Q: What are the two starting sequences?

A: The target, bacterial large ribosomal subunit protein uL13: MKTAVQRKVEVIDAADAPLGRLASRAAVLLIGKHKANYAPNADAGDFVHIKNAAKIKLTGKKRQQKVYKWYTGYQGGLRTEPLKSVIAKSPAEVIKKAVKNMLPKNTFQTPRLRRLRITD

The binder, a nanobody numbered sequentially along its chain: QVQLQESGGGLVQPGGSLRLSCAASGSSIRLYDMGWYRQDPGKGRELVALIMDDGSPHYAGSVKGRFTISRDNAKNTVYLEMSSLKPEDTAVYYCNAVRDLGDFDEEEFWGQGTQVTVSS

A model of the two together, with the target as the first chain:
Amino acid sequence: MKTAVQRKVEVIDAADAPLGRLASRAAVLLIGKHKANYAPNADAGDFVHIKNAAKIKLTGKKRQQKVYKWYTGYQGGLRTEPLKSVIAKSPAEVIKKAVKNMLPKNTFQTPRLRRLRITD
Amino acid sequence: QVQLQESGGGLVQPGGSLRLSCAASGSSIRLYDMGWYRQDPGKGRELVALIMDDGSPHYAGSVKGRFTISRDNAKNTVYLEMSSLKPEDTAVYYCNAVRDLGDFDEEEFWGQGTQVTVSS
């Protein structure tokens, strides 16, 4: 019997959740590894909504001391900023990057990230 | 660039129905994933429903089977038809438009919200 891909909307509460644990759970759901019909060459993952993003918990000194890097597009364009400062400004960006880093680098990465929704 | 205006909220008895509209201006919604969120005072926004740019709808488990999201790109409008309303559906409902432009570069717009109150 042939079944179409069915995608649920999964909800994760970020309040007081460690960033790494939160991102890993989201990645599992986006990939679809929790489903009996999981296959690495098919994208059967779910939508994931992460709520209360501003309330995430940093754990460990390494994560609290980590800097966040990006380019501004001009000469000397690499910017760095402490992770705790970036979380204060854009918790969603920090969470999305953590999730992206836990997704396989393949043609499914973009559709998987498109199914991720993050709100404060 | 995209302005969103919700309408159709109001007071309704339990078991009742409402139809919310989200009229967009400034640009076409054709390339946007559209959504409805709701928020109680003092809480974060909860995803209610998404409708992708290709027209595929997706629902939070709490509203599946009771709510229907739709889009009319020719009218630049998104709808949320709500039936079998319950007191826990009481919230401010927000329309949302998202277009993923690549790695950490996205457009996101929110409406100002419309109040839905389900009370006897």

Q: Where do they meet?

A: At a basic patch where target helices carry K96, K97 and R114, and strands carry F47, H49, R117 and T119. All three binder CDRs and some framework take part. Every structure here, and every gain, loss or tie, is computed rather than measured.

Q: What happens with D33→Y in CDR1, plus L50→F and D53→N in CDR2?

A: The candidate scores far below the start, with no reliable pose. D33 had salt bridges to target R114 and R117, D53 had one to R114, and L50 rested on target F47 and R117. Losing both acids may matter, but no swap is isolated.

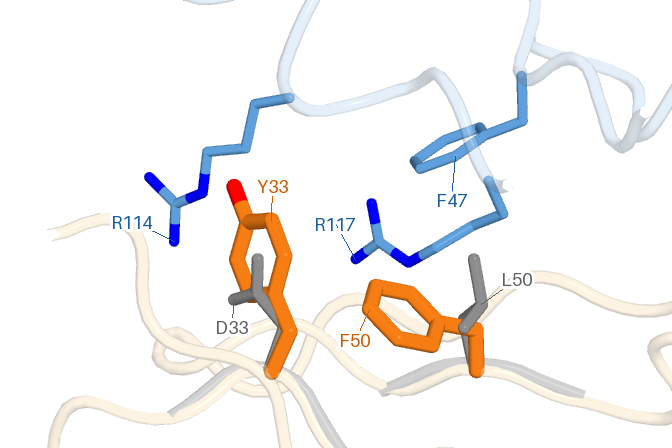
D33→Y and L50→F, laid onto the earlier pose near target F47, R114 and R117, with old side chains gray, new ones orange and target residues blue. In every panel, a dashed line is a polar contact in that particular model; only those that persist from model to model count as bonds in the text.

Q: And E106→K in CDR3?

A: It scores level with the start, which remains the incumbent. The salt bridge to target K96 goes, and the lysine finds no lasting partner. Binder D100 pairs with K96 instead, perhaps compensating.

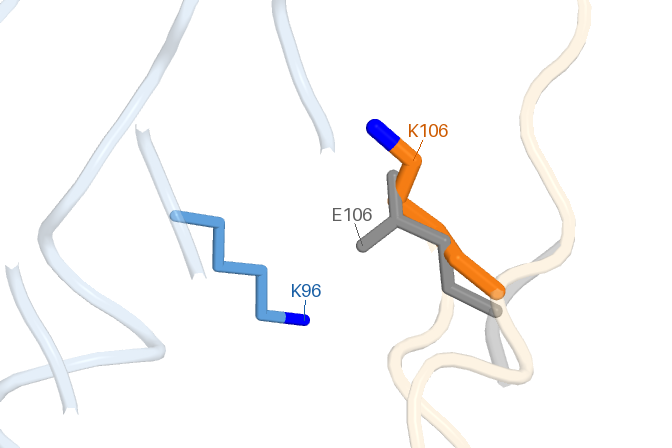
E106→K beside target K96.

Q: What about D33→R, D53→K and, in CDR2, H58→F?

A: Together they are computed to be strongly unfavorable, and the binder cannot be placed confidently. Two acids that paired with target arginines turn positive, so repulsion is plausible, though replacing H58 against target F47 may contribute.

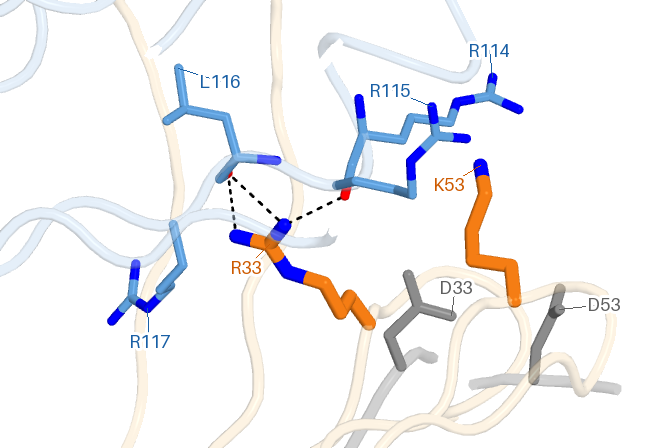
D33→R and D53→K near target R114, R115, L116 and R117.

Q: L50→F with Y59→M in CDR2 and F104→Q in CDR3?

A: This comes out far behind in the prediction, without a dependable pose. Y59 only grazed target V9, while F104 lay against target K96 and K97. Both candidates containing F50 fare badly, hinting at crowding, but neither tests it alone.

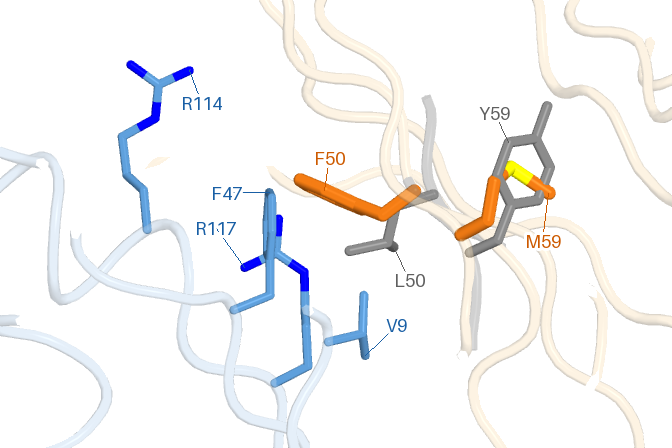
L50→F and Y59→M near target V9, F47, R114 and R117.

Q: How about H58→T, with V98→L and E106→D in CDR3?

A: The trio scores above the start and becomes the incumbent. T58 still touches target F47, and D106 keeps the bridge to target K96. The longer L98 reaches target R117, where valine had no stable contact. Elsewhere, binder L47, D100 and F104 gain contacts with target V9, K96 and Y68, respectively. The credit cannot be divided among the swaps.

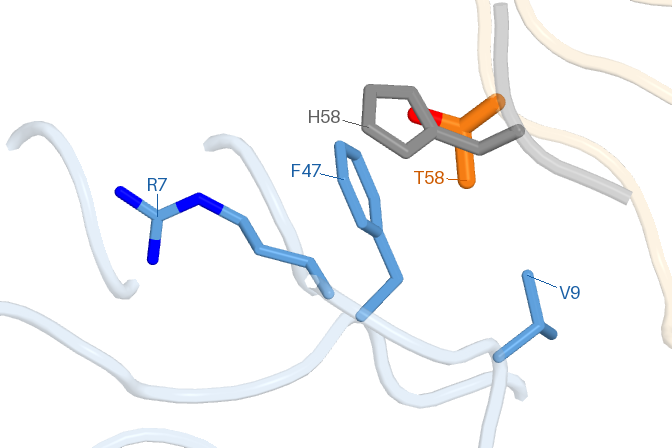
H58→T near target R7, V9 and F47.

Q: D103→N in CDR3?

A: The prediction is essentially a tie, so D103 stays. Its salt bridge to target K100 gives way to a faint touch on target K96, and binder F104 leaves target Y68. That bridge appears dispensable.

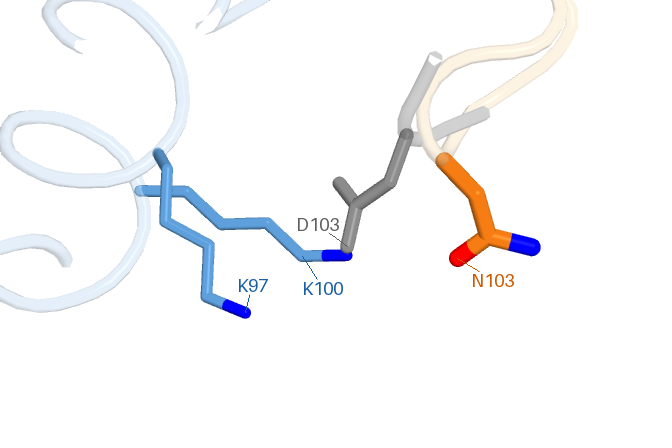
D103→N near target K97 and K100.

Q: What does L50→E do?

A: It scores far below the incumbent, with no trustworthy pose. Leucine covered target F47 and R117. Despite the nearby arginine, a carboxylate probably pays too much for shedding water against an aromatic ring.

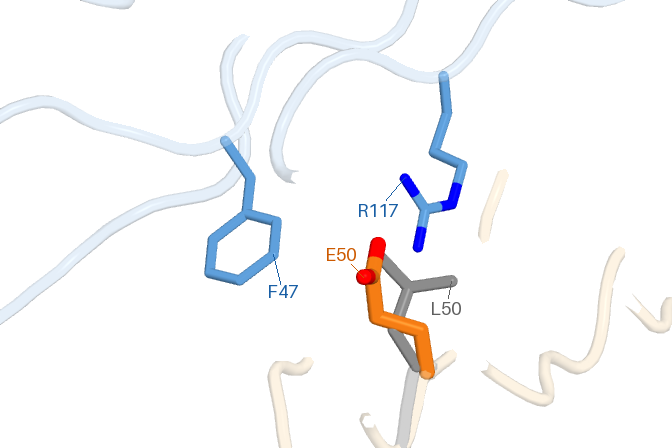
L50→E, laid onto the earlier pose near target F47 and R117.

Q: And F104→V?

A: It is computed to be about neutral, and F104 stays. The ring lay against target Y68 and E93, whereas valine settles on target K96 and K97. Binder D100 gains contact with target R114, and binder D103 a backbone hydrogen bond to K96, so the loop seems able to adapt.

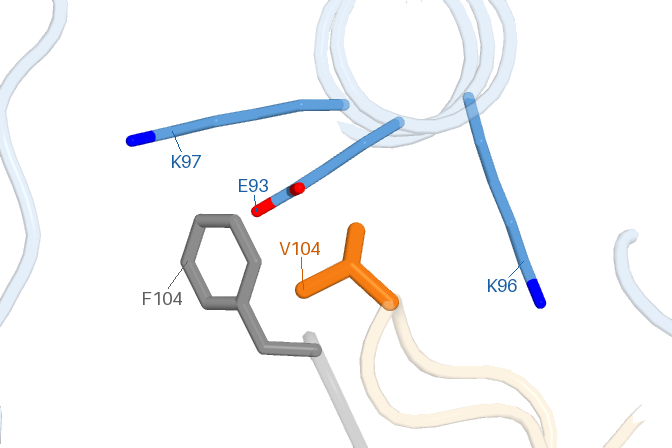
F104→V near target E93, K96 and K97, with the old binder laid onto the new pose.

Q: D100→R in CDR3?

A: This comes out ahead in the prediction and is the new incumbent. Aspartate's salt bridge to target K96 is gone. Arginine instead lies along target K96, L113 and R114 and hydrogen-bonds to the backbone of target L113 and L116. Binder G102 gains a backbone hydrogen bond to K96, D103 a bridge to target K97, and F104 contact with target W70. These additions apparently outweigh having a positive charge beside K96.

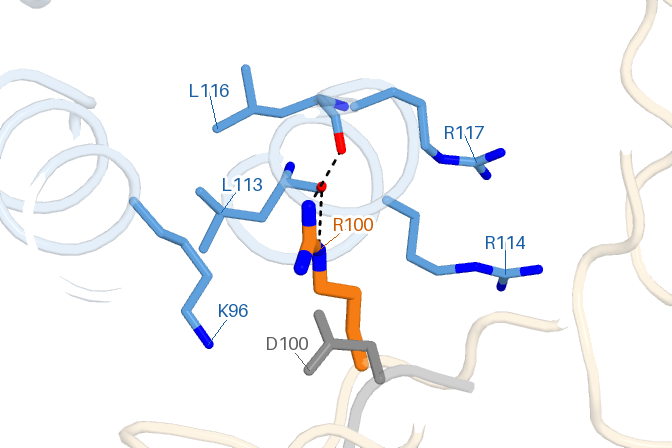
D100→R among target K96, L113, R114, L116 and R117.

Q: What about T58→H, R100→E and D106→K?

A: The combination scores below the incumbent. H58 still meets target F47, and E100 bridges to target K96, but K106 gives up its predecessor's bridge there. Arginine's backbone bonds vanish, along with the recent gains at binder G102, D103 and F104. New backbone bonds from binder R45, L47 and D103 seem insufficient, though no one swap can be blamed.

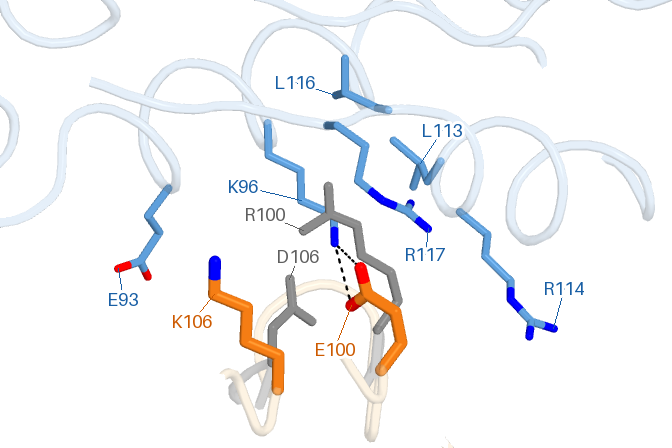
R100→E and D106→K near target E93, K96, L113, R114, L116 and R117.

Q: D106→E?

A: It is computed to be unfavorable. The bridge to target K96 survives, but binder R100 loses its packing against K96 and L113 and nears the positive target R117. Binder G102 also loses its backbone bond. The extra methylene may unsettle the loop.

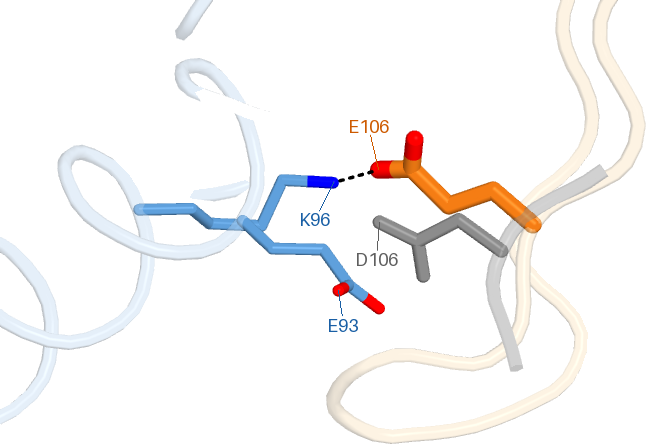
D106→E beside target E93 and K96.

Q: L98→W?

A: The candidate falls far behind in the prediction. Tryptophan touches target R114 as well as R117, but binder R100 loses its packing on target K96 and R114 and its bond to the target L113 backbone. The bulky ring probably displaces that arginine.

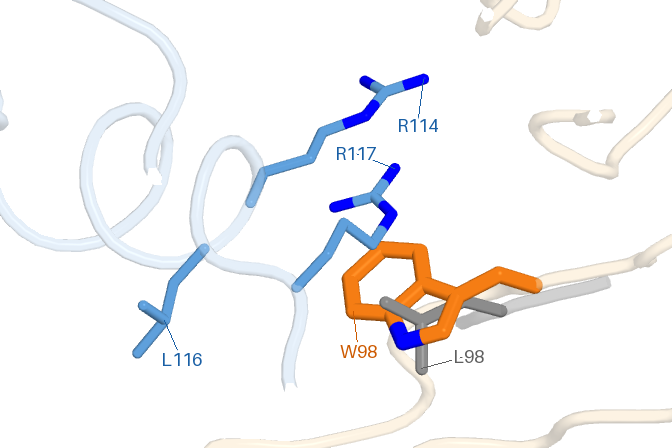
L98→W near target R114, L116 and R117.

Q: And D53→E?

A: It scores about even, so D53 remains. Either acid bridges to target R114, suggesting that length matters little here.

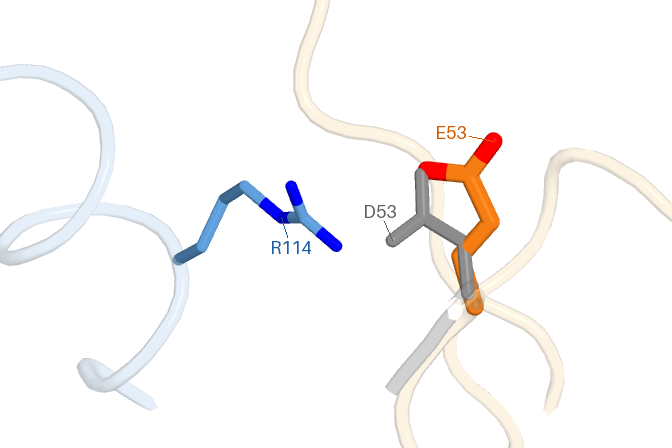
D53→E beside target R114.

Q: T58→L?

A: Leucine scores below threonine. It keeps target F47 and adds target V9, while binder R100 slips off target L113. These contacts do not clearly explain the drop.

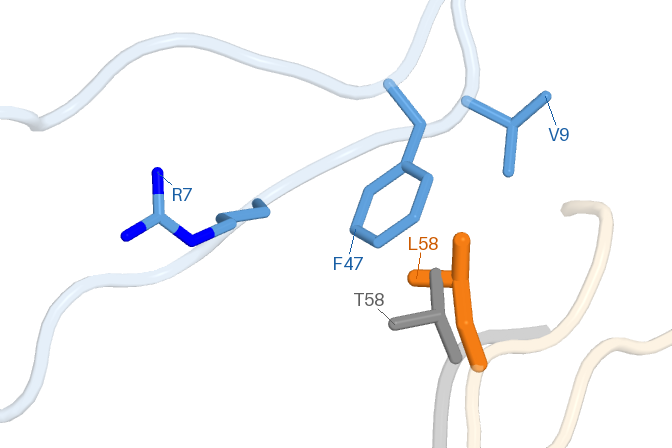
T58→L near target R7, V9 and F47.

Q: What happens with L50→P?

A: Proline is computed to be favorable and joins the incumbent. It keeps target F47 but releases target R117. Binder L47 now lies against R117 and makes a backbone hydrogen bond to target H49, and binder T58 reaches target R7. A compact nonpolar ring may let the surfaces seat better, even though binder D33 loses its bridge to R117, D103 its bridge to target K100, and R100 its packing on target L113.

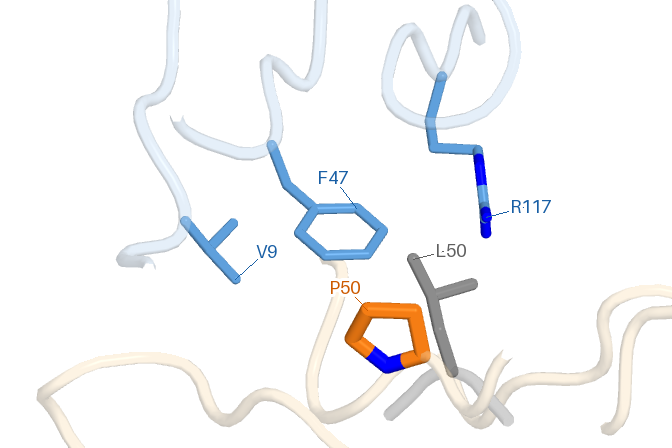
L50→P near target V9, F47 and R117.

Q: How about D33→E, P50→N and F104→L?

A: They score far below the incumbent. E33 bridges to both target R114 and R117, but N50 leaves target F47 and only brushes R117, and binder M52 loses F47 too. L104 moves to target K96 and K100, abandoning the phenylalanine's contacts with target Y68, W70, V86 and E93. Lost nonpolar packing is a likely cause, though the swaps are not separated.

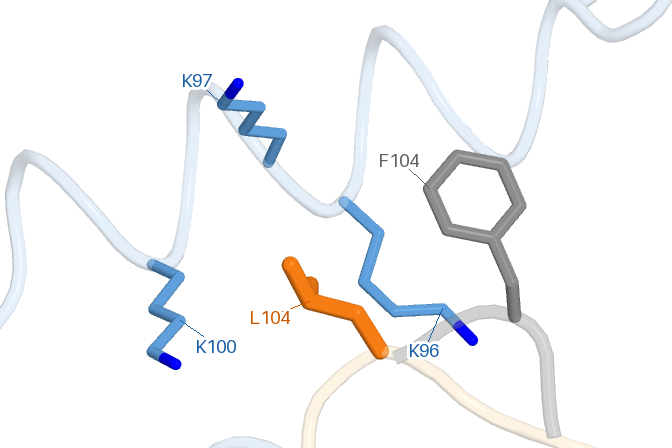
F104→L near target K96, K97 and K100, with the old binder laid onto the new pose.

Q: Which design is best overall?

A: The one carrying L50→P, H58→T, V98→L, D100→R and E106→D. It comes out far ahead of the start in the prediction, with a confidently modelled interface.

Its sequence: QVQLQESGGGLVQPGGSLRLSCAASGSSIRLYDMGWYRQDPGKGRELVAPIMDDGSPTYAGSVKGRFTISRDNAKNTVYLEMSSLKPEDTAVYYCNALRRLGDFDDEEFWGQGTQVTVSS

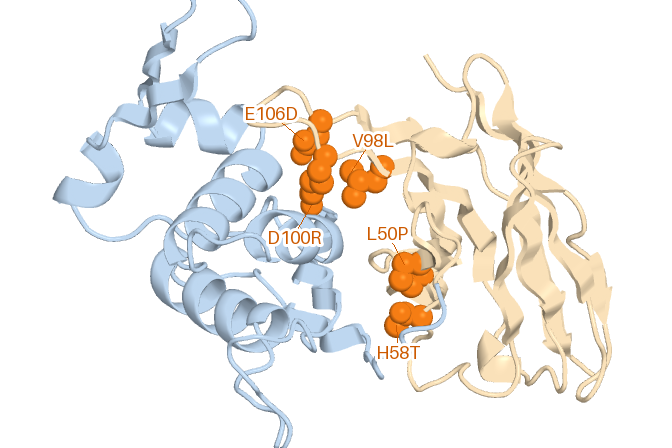
The whole final complex, target pale blue and binder pale orange, with side chains that differ from the start as orange spheres.

Q: So what does this target want from a binder?

A: The predictions favor nonpolar cover for target F47, from binder P50 and M52, with T58 alongside. They favor acids at binder 33 and 53 facing target R114, although their removal appears only in combined swaps. In CDR3 they favor leucine at 98 against target R117, arginine at 100 reaching the target backbone, and the shorter acid at 106 for target K96. Binder F104 sits against target Y68 and W70, though valine ties in an earlier design. Framework Y37, L47 and W110 cover target H49 and T119.

The predictions disfavor glutamate at binder 50, and possibly polar or bulky residues there generally, as well as leucine at 58 and tryptophan at 98. Above all, they argue against choosing by charge alone: on this basic surface, packing and backbone hydrogen bonds can apparently outweigh a salt bridge.